# Fitting an antibody around a phenylalanine on a nucleotidyltransferase

A phenylalanine sits at the centre of this site, on a helix where both antibody chains can reach it. It belongs to our target, a nucleotidyltransferase family protein from a Lentisphaeria bacterium, possibly represented here by a single domain. The binder is an antibody Fv, with a heavy chain (HC) and a light chain (LC). All structures and binding outcomes below are computed, and none has been measured.

Target sequence: MTQLDRLRLLKEDILRIVRKHNADKVYVFGSCARGEDTPESDVDLLVDFNQNASLFDQVYIQNEMHSLLECKVDVVSRRGLHPYIRRRVLAEAVEL

Starting Fv: VH: EVQLVESGGGLIQPGGSLRLSCAASGLTFSESIMSWVRQAPGKGLEWVSVIGVYGRSLYADSVKGRFTISRDNSKNTLYLQMNSLRAEDTAVYYCARSNKRLDSWGQGTLVTVSS VL: DIQMTQSPSSLSASVGDRVTITCQASQDIYKHLNWYQQKPGKAPKLLIYDATSLQTGVPSRFSGSGSGTDFTFTISSLQPEDIATYYCQQDRYAPITFGQGTRLEIK

A model of the two together, with the target as the first chain:
């Protein structure tokens, strides 16, 4: 089972976590989205935060996802994407 | 009353390592997001790192790969492991509770990195 | 990184004066702007959070306003104990960033 398949099975739990922390949508990017993940790969999540969100919502989501998925999870916001990687990340992102 | 007490600062040579501790009381530590913030002598404030309740963390680019934030909830203690220290890491290091904002601060511990 | 620019860098005022410090963010941070007071040799103390909300235990002479990129911190009637450096700080995006500080002195 790929990590992307596992994330889709956990979709309801993932959405519950992000909605608890001032976010609306979540996307998978990076190696998991490309089907190139290894046991050492991070799970990379792109999150659409609403205006009420702060950095600490990102920290909470990252930590709750780590607990749920039992692996290293990196969370980034759409607005917070570094300009050099923005186009690539948005092109490969898969909405859960 | 929240109390945060940093320790472990001192004088160290460049390239050396040091571990800072922050003992916390008067709060539910296991439910708290914790941060390190530093201030070079005579300079402004610089955020260093934050750690969430399950140990996942973010770092400033200037310390990423060299510093590791960690926590021991059984001891109500926050740590900062600092490796490959540089002169520009010289600062007073504060720990702070940061659940929604940096609302409680320790008094800081001085780290001096000098030959 | 979001740059936070405070004005002025320093000022002197008399007891009883109204004091105003401004903070400009390089990007829209909505209301995610905090104000801290730091007295010499001491840790910073949170005064105002989310641009306008007064932290518990902070005197009502302190206030904040603004949203987006332009924010204002006000002391309505300066007291001798208000001698400090004041910092604005945003926490909408990583990394957390602070303004350069405004040193306030009493004439």
């Amino acid at each position: 089972m790929t990590q992307l398949d596992r994330l889709r099975l956990l979709k309801e739990d993932i959405l519950r976590i992000v909605r608890k922390h001032n976010a609306d949508k979540v996307y998978v990017f990076g190696s998991c989205a490309r089907g190139e993940d290894t046991p050492e790969s991070d799970v990379d999540l792109l999150v659409d935060f609403n205006q009420n969100a702060s950095l600490f919502d990102q920290v909470y989501i990252q930590n709750e996802m780590h607990s749920l998925l039992e692996c290293k999870v990196d969370v980034v916001s759409r607005r917070g994407l570094h300009p050099y990687i923005r186009r690539r990340v948005l092109a490969e992102a898969v909405e859960l | 009353e929240v109390q945060l007490v940093e320790s472990g600062g001192g004088l160290i040579q460049p390239g050396g390592s040091l571990r800072l501790s922050c003992a916390a009381s008067g709060l539910t530590f296991s439910e708290s997001i914790m941060s390190w913030v530093r201030q070079a002598p005579g300079k402004g404030l610089e955020w260093v790192s934050v750690i969430g309740v399950y140990g996942r963390s973010l770092y400033a680019d200037s310390v990423k790969g060299r510093f590791t934030i960690s926590r021991d909830n059984s001891k109500n203690t926050l740590y900062l492991q600092m490796n490959s220290l540089r002169a520009e890491d010289t600062a007073v290091y504060y720990c702070a509770r940061s659940n929604k904002r940096l609302d409680s601060w320790g008094q800081g511990t001085l780290v001096t990195v000098s030959s | 990184d979001i740059q936070m620019t405070q004005s002025p860098s320093s000022l002197s005022a008399s007891v009883g004066d109204r004091v105003t410090i401004t903070c400009q963010a390089s990007q829209d941070i909505y209301k995610h702007l905090n104000w801290y007071q730091q007295k010499p040799g001491k840790a910073p103390k949170l005064l105002i959070y989310d641009a306008t909300s007064l932290q518990t235990g902070v005197p009502s002479r302190f206030s904040g306003s603004g949203s987006g990129t332009d924010f204002t911190f006000t002391i309505s009637s300066l007291q001798p104990e208000d001698i400090a450096t004041y910092y604005c700080q945003q926490d909408r995006y990583a990394p957390i960033t602070f303004g350069q500080g405004t040193r306030l002195e009493i004439k």

Numbering is sequential along each chain, and residues without HC or LC belong to the target. The phenylalanine is Phe56, which forms a hydrophobic patch with Leu55, Val59 and Tyr60. Each step mutates the parent, meaning the best design so far, and is compared with it.

## The hydrophobic patch and the helix beyond it

Step 1 is LC Asp91Ser + LC Ala94Val, and with this pair, engagement with the target will likely be severely impaired. In the parent's CDR-L3, LC Asp91 packs against Phe56 and shares a backbone hydrogen bond with Leu55, while LC Ala94 rests against Leu55. The variant has no reliable modelled pose. Serine may offer too little surface or valine too much bulk, but we cannot separate the two.

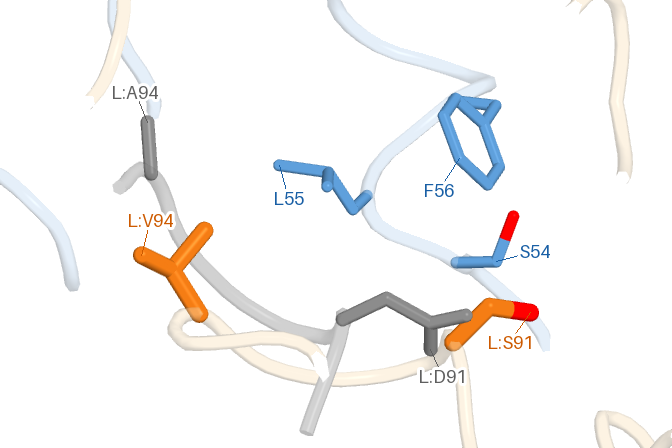
LC Asp91Ser + LC Ala94Val beside Ser54, Leu55 and Phe56, with old side chains in gray, new ones in orange and target residues in blue. Here and below, any dashes link polar atoms that lie close in one sampled model; the text follows the consensus of the predictions, so the two can differ.

In step 2, the predicted effect of HC Arg56Lys is a large drop in engagement. This CDR-H2 arginine lies against Gln62, Asn63, His66 and Lys72, and its backbone hydrogen-bonds to Asn63. Its charge has mixed company, forming a salt bridge with Asp74 while sitting close to the positive Lys72. Lysine keeps the charge, yet the complex cannot be placed with confidence, so charge alone seems insufficient here.

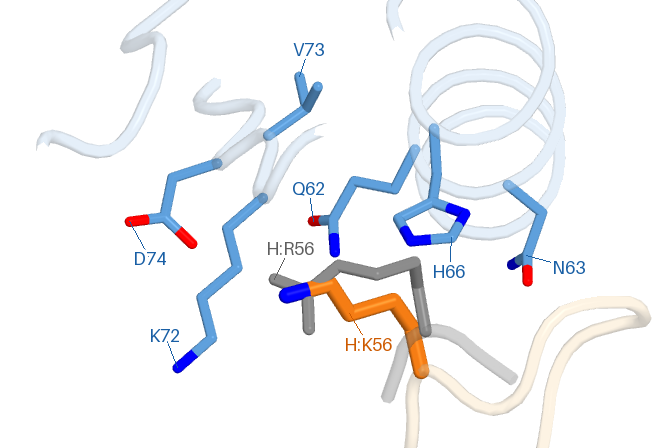
HC Arg56Lys near Gln62, Asn63, His66, Lys72 and Asp74.

Step 3 tries HC Tyr54Asp + HC Arg56His, and the modelled binding is badly impaired. HC Tyr54 normally covers Asn63, Glu64 and Ser67, with a backbone hydrogen bond to Asn63. Aspartate would remove the ring and bring a negative charge near Glu64, while histidine is unlikely to keep the Asp74 salt bridge. No dependable pose emerges, and either mutation could be responsible.

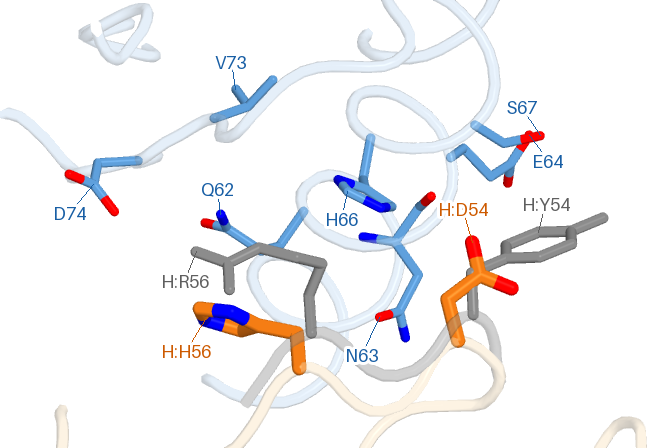
HC Tyr54Asp + HC Arg56His alongside Asn63, Glu64, His66, Ser67 and Asp74.

## The light chain's footprint

Step 4, LC Tyr30Gln, will presumably bind much more weakly than the parent. The CDR-L1 tyrosine packs against Gln51, in the loop leading into the central helix. The variant's position on the target is uncertain, but a plausible reading is that flexible glutamine cannot replace the ring's broad, rigid face.

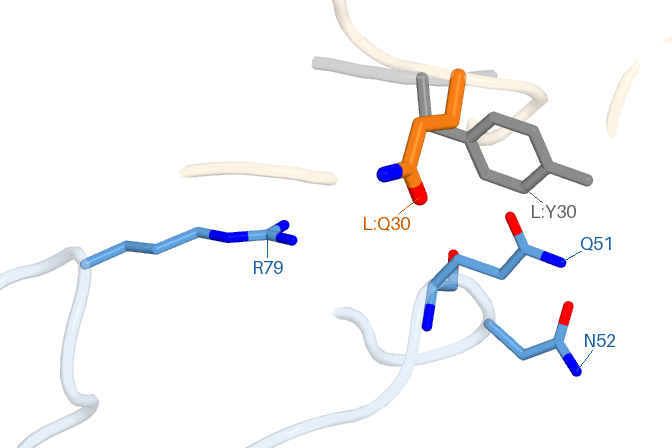
LC Tyr30Gln with Gln51, Asn52 and Arg79.

Step 5, LC Ala94Leu, is expected to impair binding sharply. Alanine already reaches Leu55, and the leucine variant yields no trustworthy pose. A larger hydrophobic side chain helps only if there is room for it. Together with the valine in step 1, this suggests a tight spot.

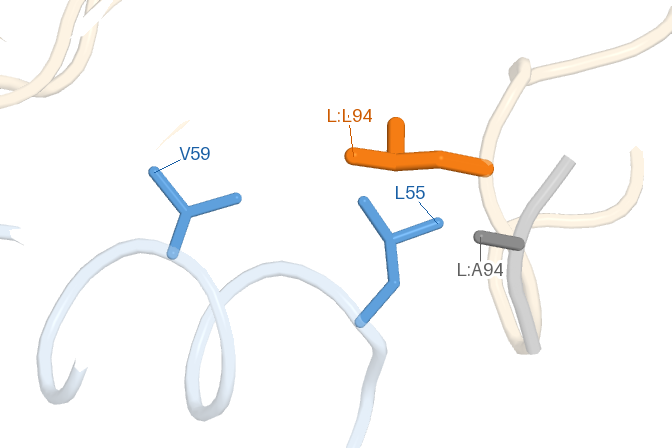
LC Ala94Leu next to Leu55 and Val59.

If the binder takes on LC Tyr93Trp in step 6, its predicted engagement falls steeply. The tyrosine lies against Arg79, a common pairing of an aromatic ring with arginine. Tryptophan could do the same in principle, but no convincing pose results. Its extra width or missing hydroxyl may matter, though the contacts cannot tell us.

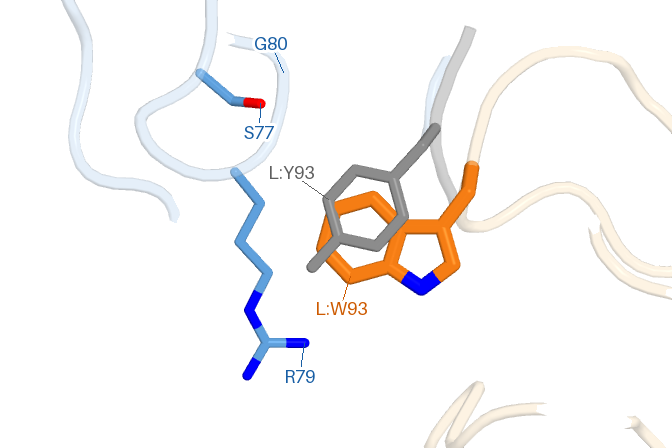
LC Tyr93Trp near Ser77, Arg79 and Gly80.

## Along the central helix

For step 7, the computed effect of HC Ile33Lys + HC Arg56Tyr is greatly reduced engagement. HC Ile33, in CDR-H1, touches Phe56, Val59 and Tyr60, so lysine would put a charge against the hydrophobic patch. Tyrosine at HC 56 would meanwhile trade the Asp74 salt bridge for a bulky ring. Burying a charge is usually costly, but with paired mutations and an unresolved pose, that remains only a suspicion.

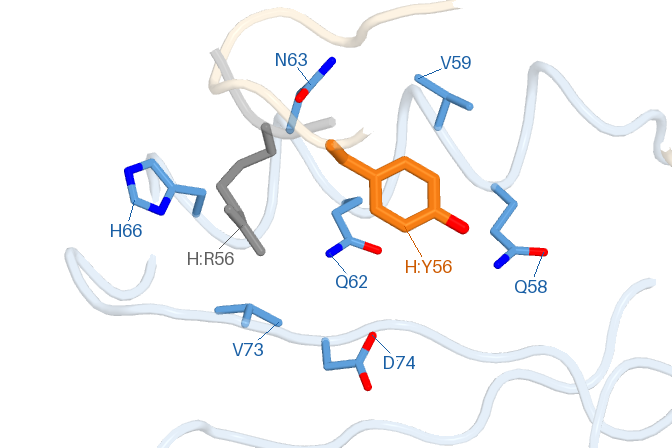
HC Arg56Tyr, one of this step's two mutations, near Val59, Gln62, Asn63, His66 and Asp74.

Step 8 brings HC Tyr54Leu + LC Asp91Glu, and binding is predicted to be heavily impaired. Leucine would offer a smaller, wholly nonpolar surface to Asn63, Glu64 and Ser67, and glutamate would lengthen the acidic side chain beside Phe56. The variant lacks a credible pose, and neither mutation can be singled out.

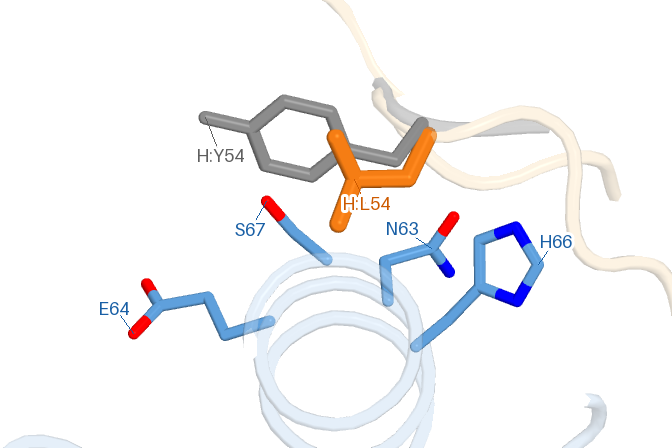
HC Tyr54Leu beside Asn63, Glu64, His66 and Ser67, with the variant laid onto the parent's pose.

In step 9, HC Leu58Ile + LC Ile96Ala is expected to bind more weakly than the parent, though the drop is less drastic than the earlier ones. HC Leu58 contacts Leu55 and Val59, and LC Ile96 contacts Leu55 and Phe56. Moving one side chain's branch point and trimming the other may loosen this cluster, but the pose is too uncertain to show it.

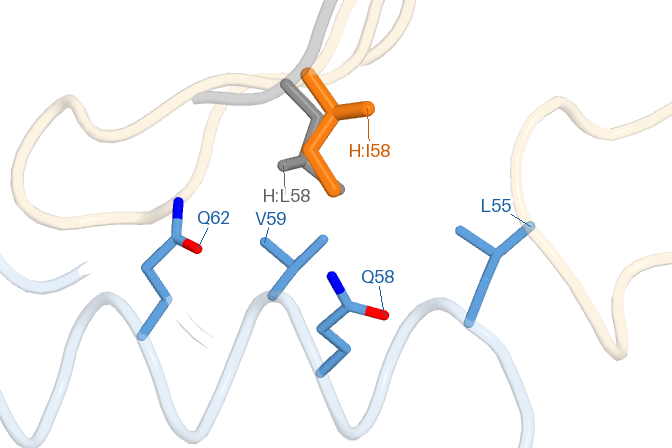
HC Leu58Ile, one half of the pair, against Leu55, Gln58, Val59 and Gln62.

## Charged and polar edges

Step 10, LC Arg92Ser, probably does serious harm to the modelled binding. The arginine sits near Arg79, so removing its positive charge should relieve some repulsion. Yet the serine variant has no well-defined pose, a result the parent's contacts do not explain.

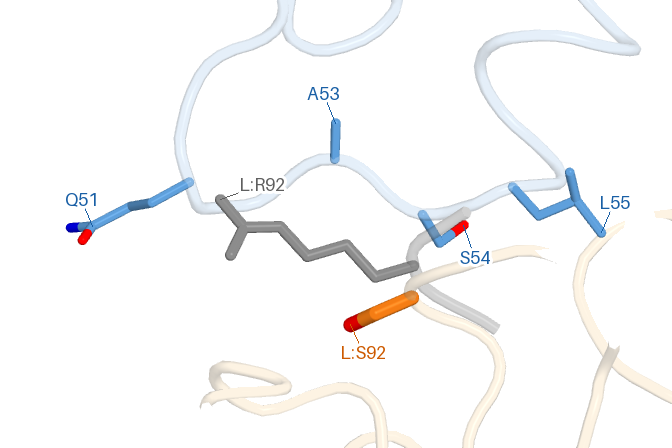
LC Arg92Ser near Gln51, Ala53, Ser54 and Leu55.

With HC Arg56Ile in step 11, engagement is predicted to be enhanced. Isoleucine keeps the packing against Gln62, Asn63 and His66, along with the backbone hydrogen bond to Asn63. It gives up both the Asp74 salt bridge and the close approach to Lys72, and nearby HC Leu58 loses touch with Leu55 and Val59.

The salt bridge therefore looks dispensable. A compact, uncharged side chain may pack here without the repulsion from Lys72 that arginine or lysine would face. This variant becomes the parent.

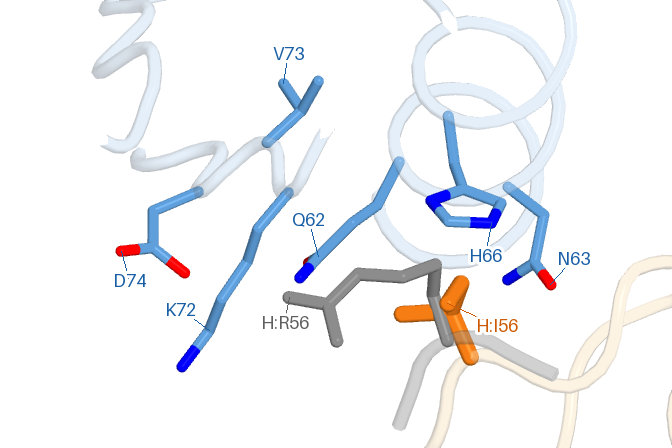
HC Arg56Ile among Gln62, Asn63, His66, Lys72 and Asp74.

Step 12 is LC His32Trp, and its computed effect is a major loss of engagement. This CDR-L1 histidine hydrogen-bonds to the backbone of Gln51 and Ala53 and packs against Asn52 and Ala53. The variant cannot be placed reliably. Tryptophan is larger and has only one ring nitrogen, so it may be unable to reproduce that close polar fit.

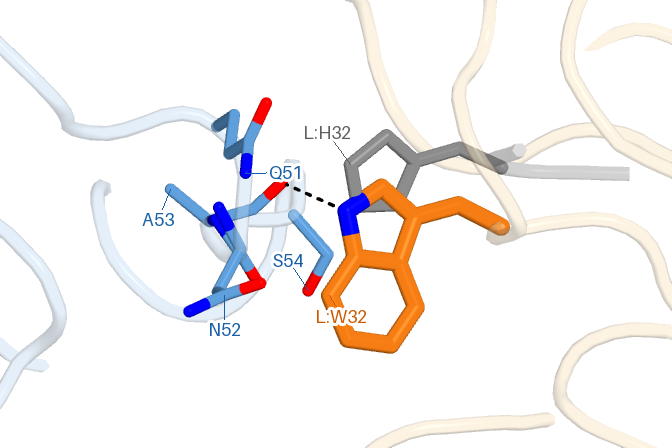
LC His32Trp at the loop formed by Gln51, Asn52, Ala53 and Ser54.

Step 13 tries LC Arg92Leu, and predicted binding improves. The positive charge near Arg79 is gone, and the backbone of LC Leu92 now hydrogen-bonds to that of Leu55. Elsewhere, LC Lys31 gains a hydrogen bond to Asn52, and LC Tyr93 gains one to the backbone of Arg79.

Serine also removed the charge, albeit in an earlier parent, so relief of repulsion is unlikely to be the whole story. Leucine's bulk may help the loop settle into a better position. The mutation is carried forward.

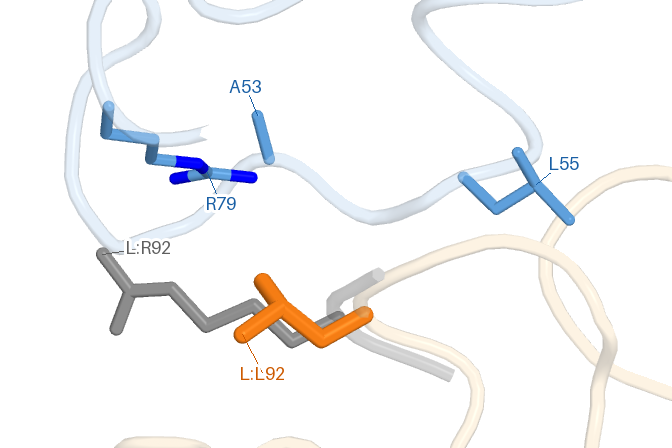
LC Arg92Leu with Ala53, Leu55 and Arg79.

## The heavy chain at Tyr60 and Asn63

The step 14 variant, HC Ile33Leu + HC Val53Leu, is expected to bind more strongly than the parent. HC Leu33 touches Phe56, Val59 and Tyr60, just as isoleucine did. HC Leu53 keeps valine's backbone hydrogen bond to Asn63 and also reaches Tyr60, while HC Leu58 regains its contacts with Leu55 and Val59. Fuller coverage of the hydrophobic patch is a reasonable explanation, though the credit belongs to the pair. Both mutations join the parent.

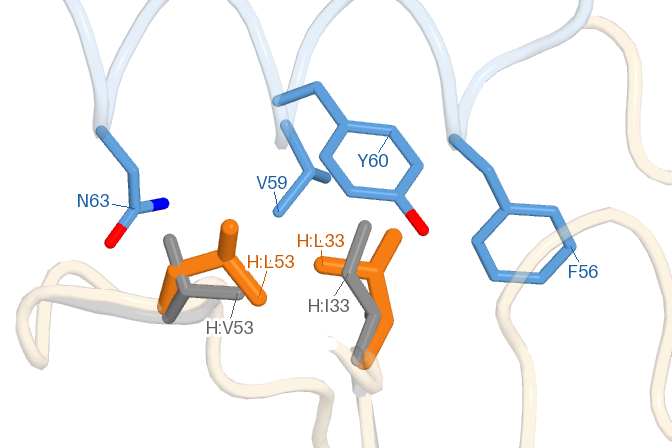
HC Ile33Leu + HC Val53Leu facing Phe56, Val59, Tyr60 and Asn63.

Step 15, HC Ile56Ser + HC Asn99Met, probably weakens the computed binding a great deal. Serine keeps the Asn63 contacts and adds a hydrogen bond to Gln62, but no longer packs against Gln62 or His66. In CDR-H3, HC Asn99 only grazes Phe56 and Tyr60, and methionine grazes just Tyr60. The new hydrogen bond may be a poor trade for lost packing, although methionine could share the blame. The parent stays.

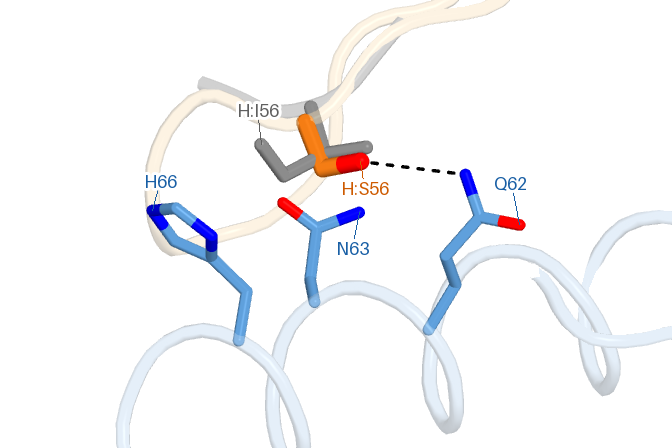
HC Ile56Ser, one of the paired mutations, beside Gln62, Asn63 and His66.

## The whole interface

The best design comes from step 14 and carries HC Ile33Leu + HC Val53Leu + HC Arg56Ile + LC Arg92Leu. It is predicted to bind far better than the starting Fv, and its interface is modelled with confidence.

Final Fv: VH: EVQLVESGGGLIQPGGSLRLSCAASGLTFSESLMSWVRQAPGKGLEWVSVIGLYGISLYADSVKGRFTISRDNSKNTLYLQMNSLRAEDTAVYYCARSNKRLDSWGQGTLVTVSS VL: DIQMTQSPSSLSASVGDRVTITCQASQDIYKHLNWYQQKPGKAPKLLIYDATSLQTGVPSRFSGSGSGTDFTFTISSLQPEDIATYYCQQDLYAPITFGQGTRLEIK

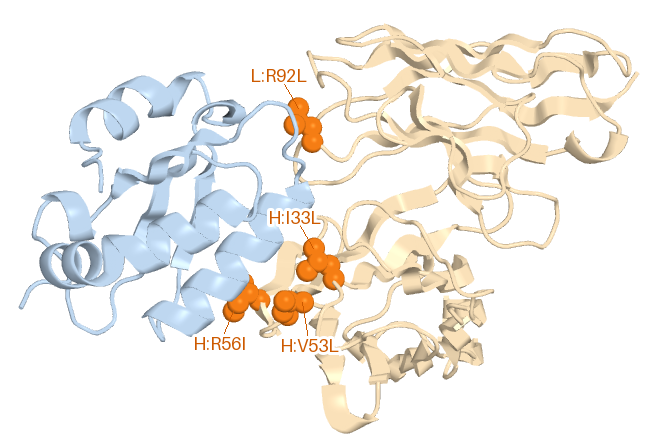
The final complex, with the target in pale blue, the binder in pale orange and side chains that differ from the start as orange spheres.

The predictions favor nonpolar cover over Leu55, Phe56, Val59 and Tyr60. Leucines at HC 33, 53 and 58 supply it, along with HC Val50 and LC Ile96, while small LC Ala94 fits against Leu55 and HC Ser98 touches Phe56. Backbone hydrogen bonds hold the helix in place, from HC 53 through 56 to Asn63 and from LC Asp91 and LC Leu92 to Leu55.

At the edges, they favor medium-sized aliphatic side chains over arginine, with isoleucine at HC 56 and leucine at LC 92. They also favor keeping the existing rings: LC Tyr30 on Gln51, LC His32 on the adjoining loop, LC Tyr93 on Arg79 and, on evidence from paired mutations only, HC Tyr54 along the helix.

They argue against extra bulk at LC 32, 93 and 94, against serine at LC 92, and against positive charge facing Lys72 or Arg79. More tentatively, they discourage adding charge to the hydrophobic patch or trimming the side chains that cover it.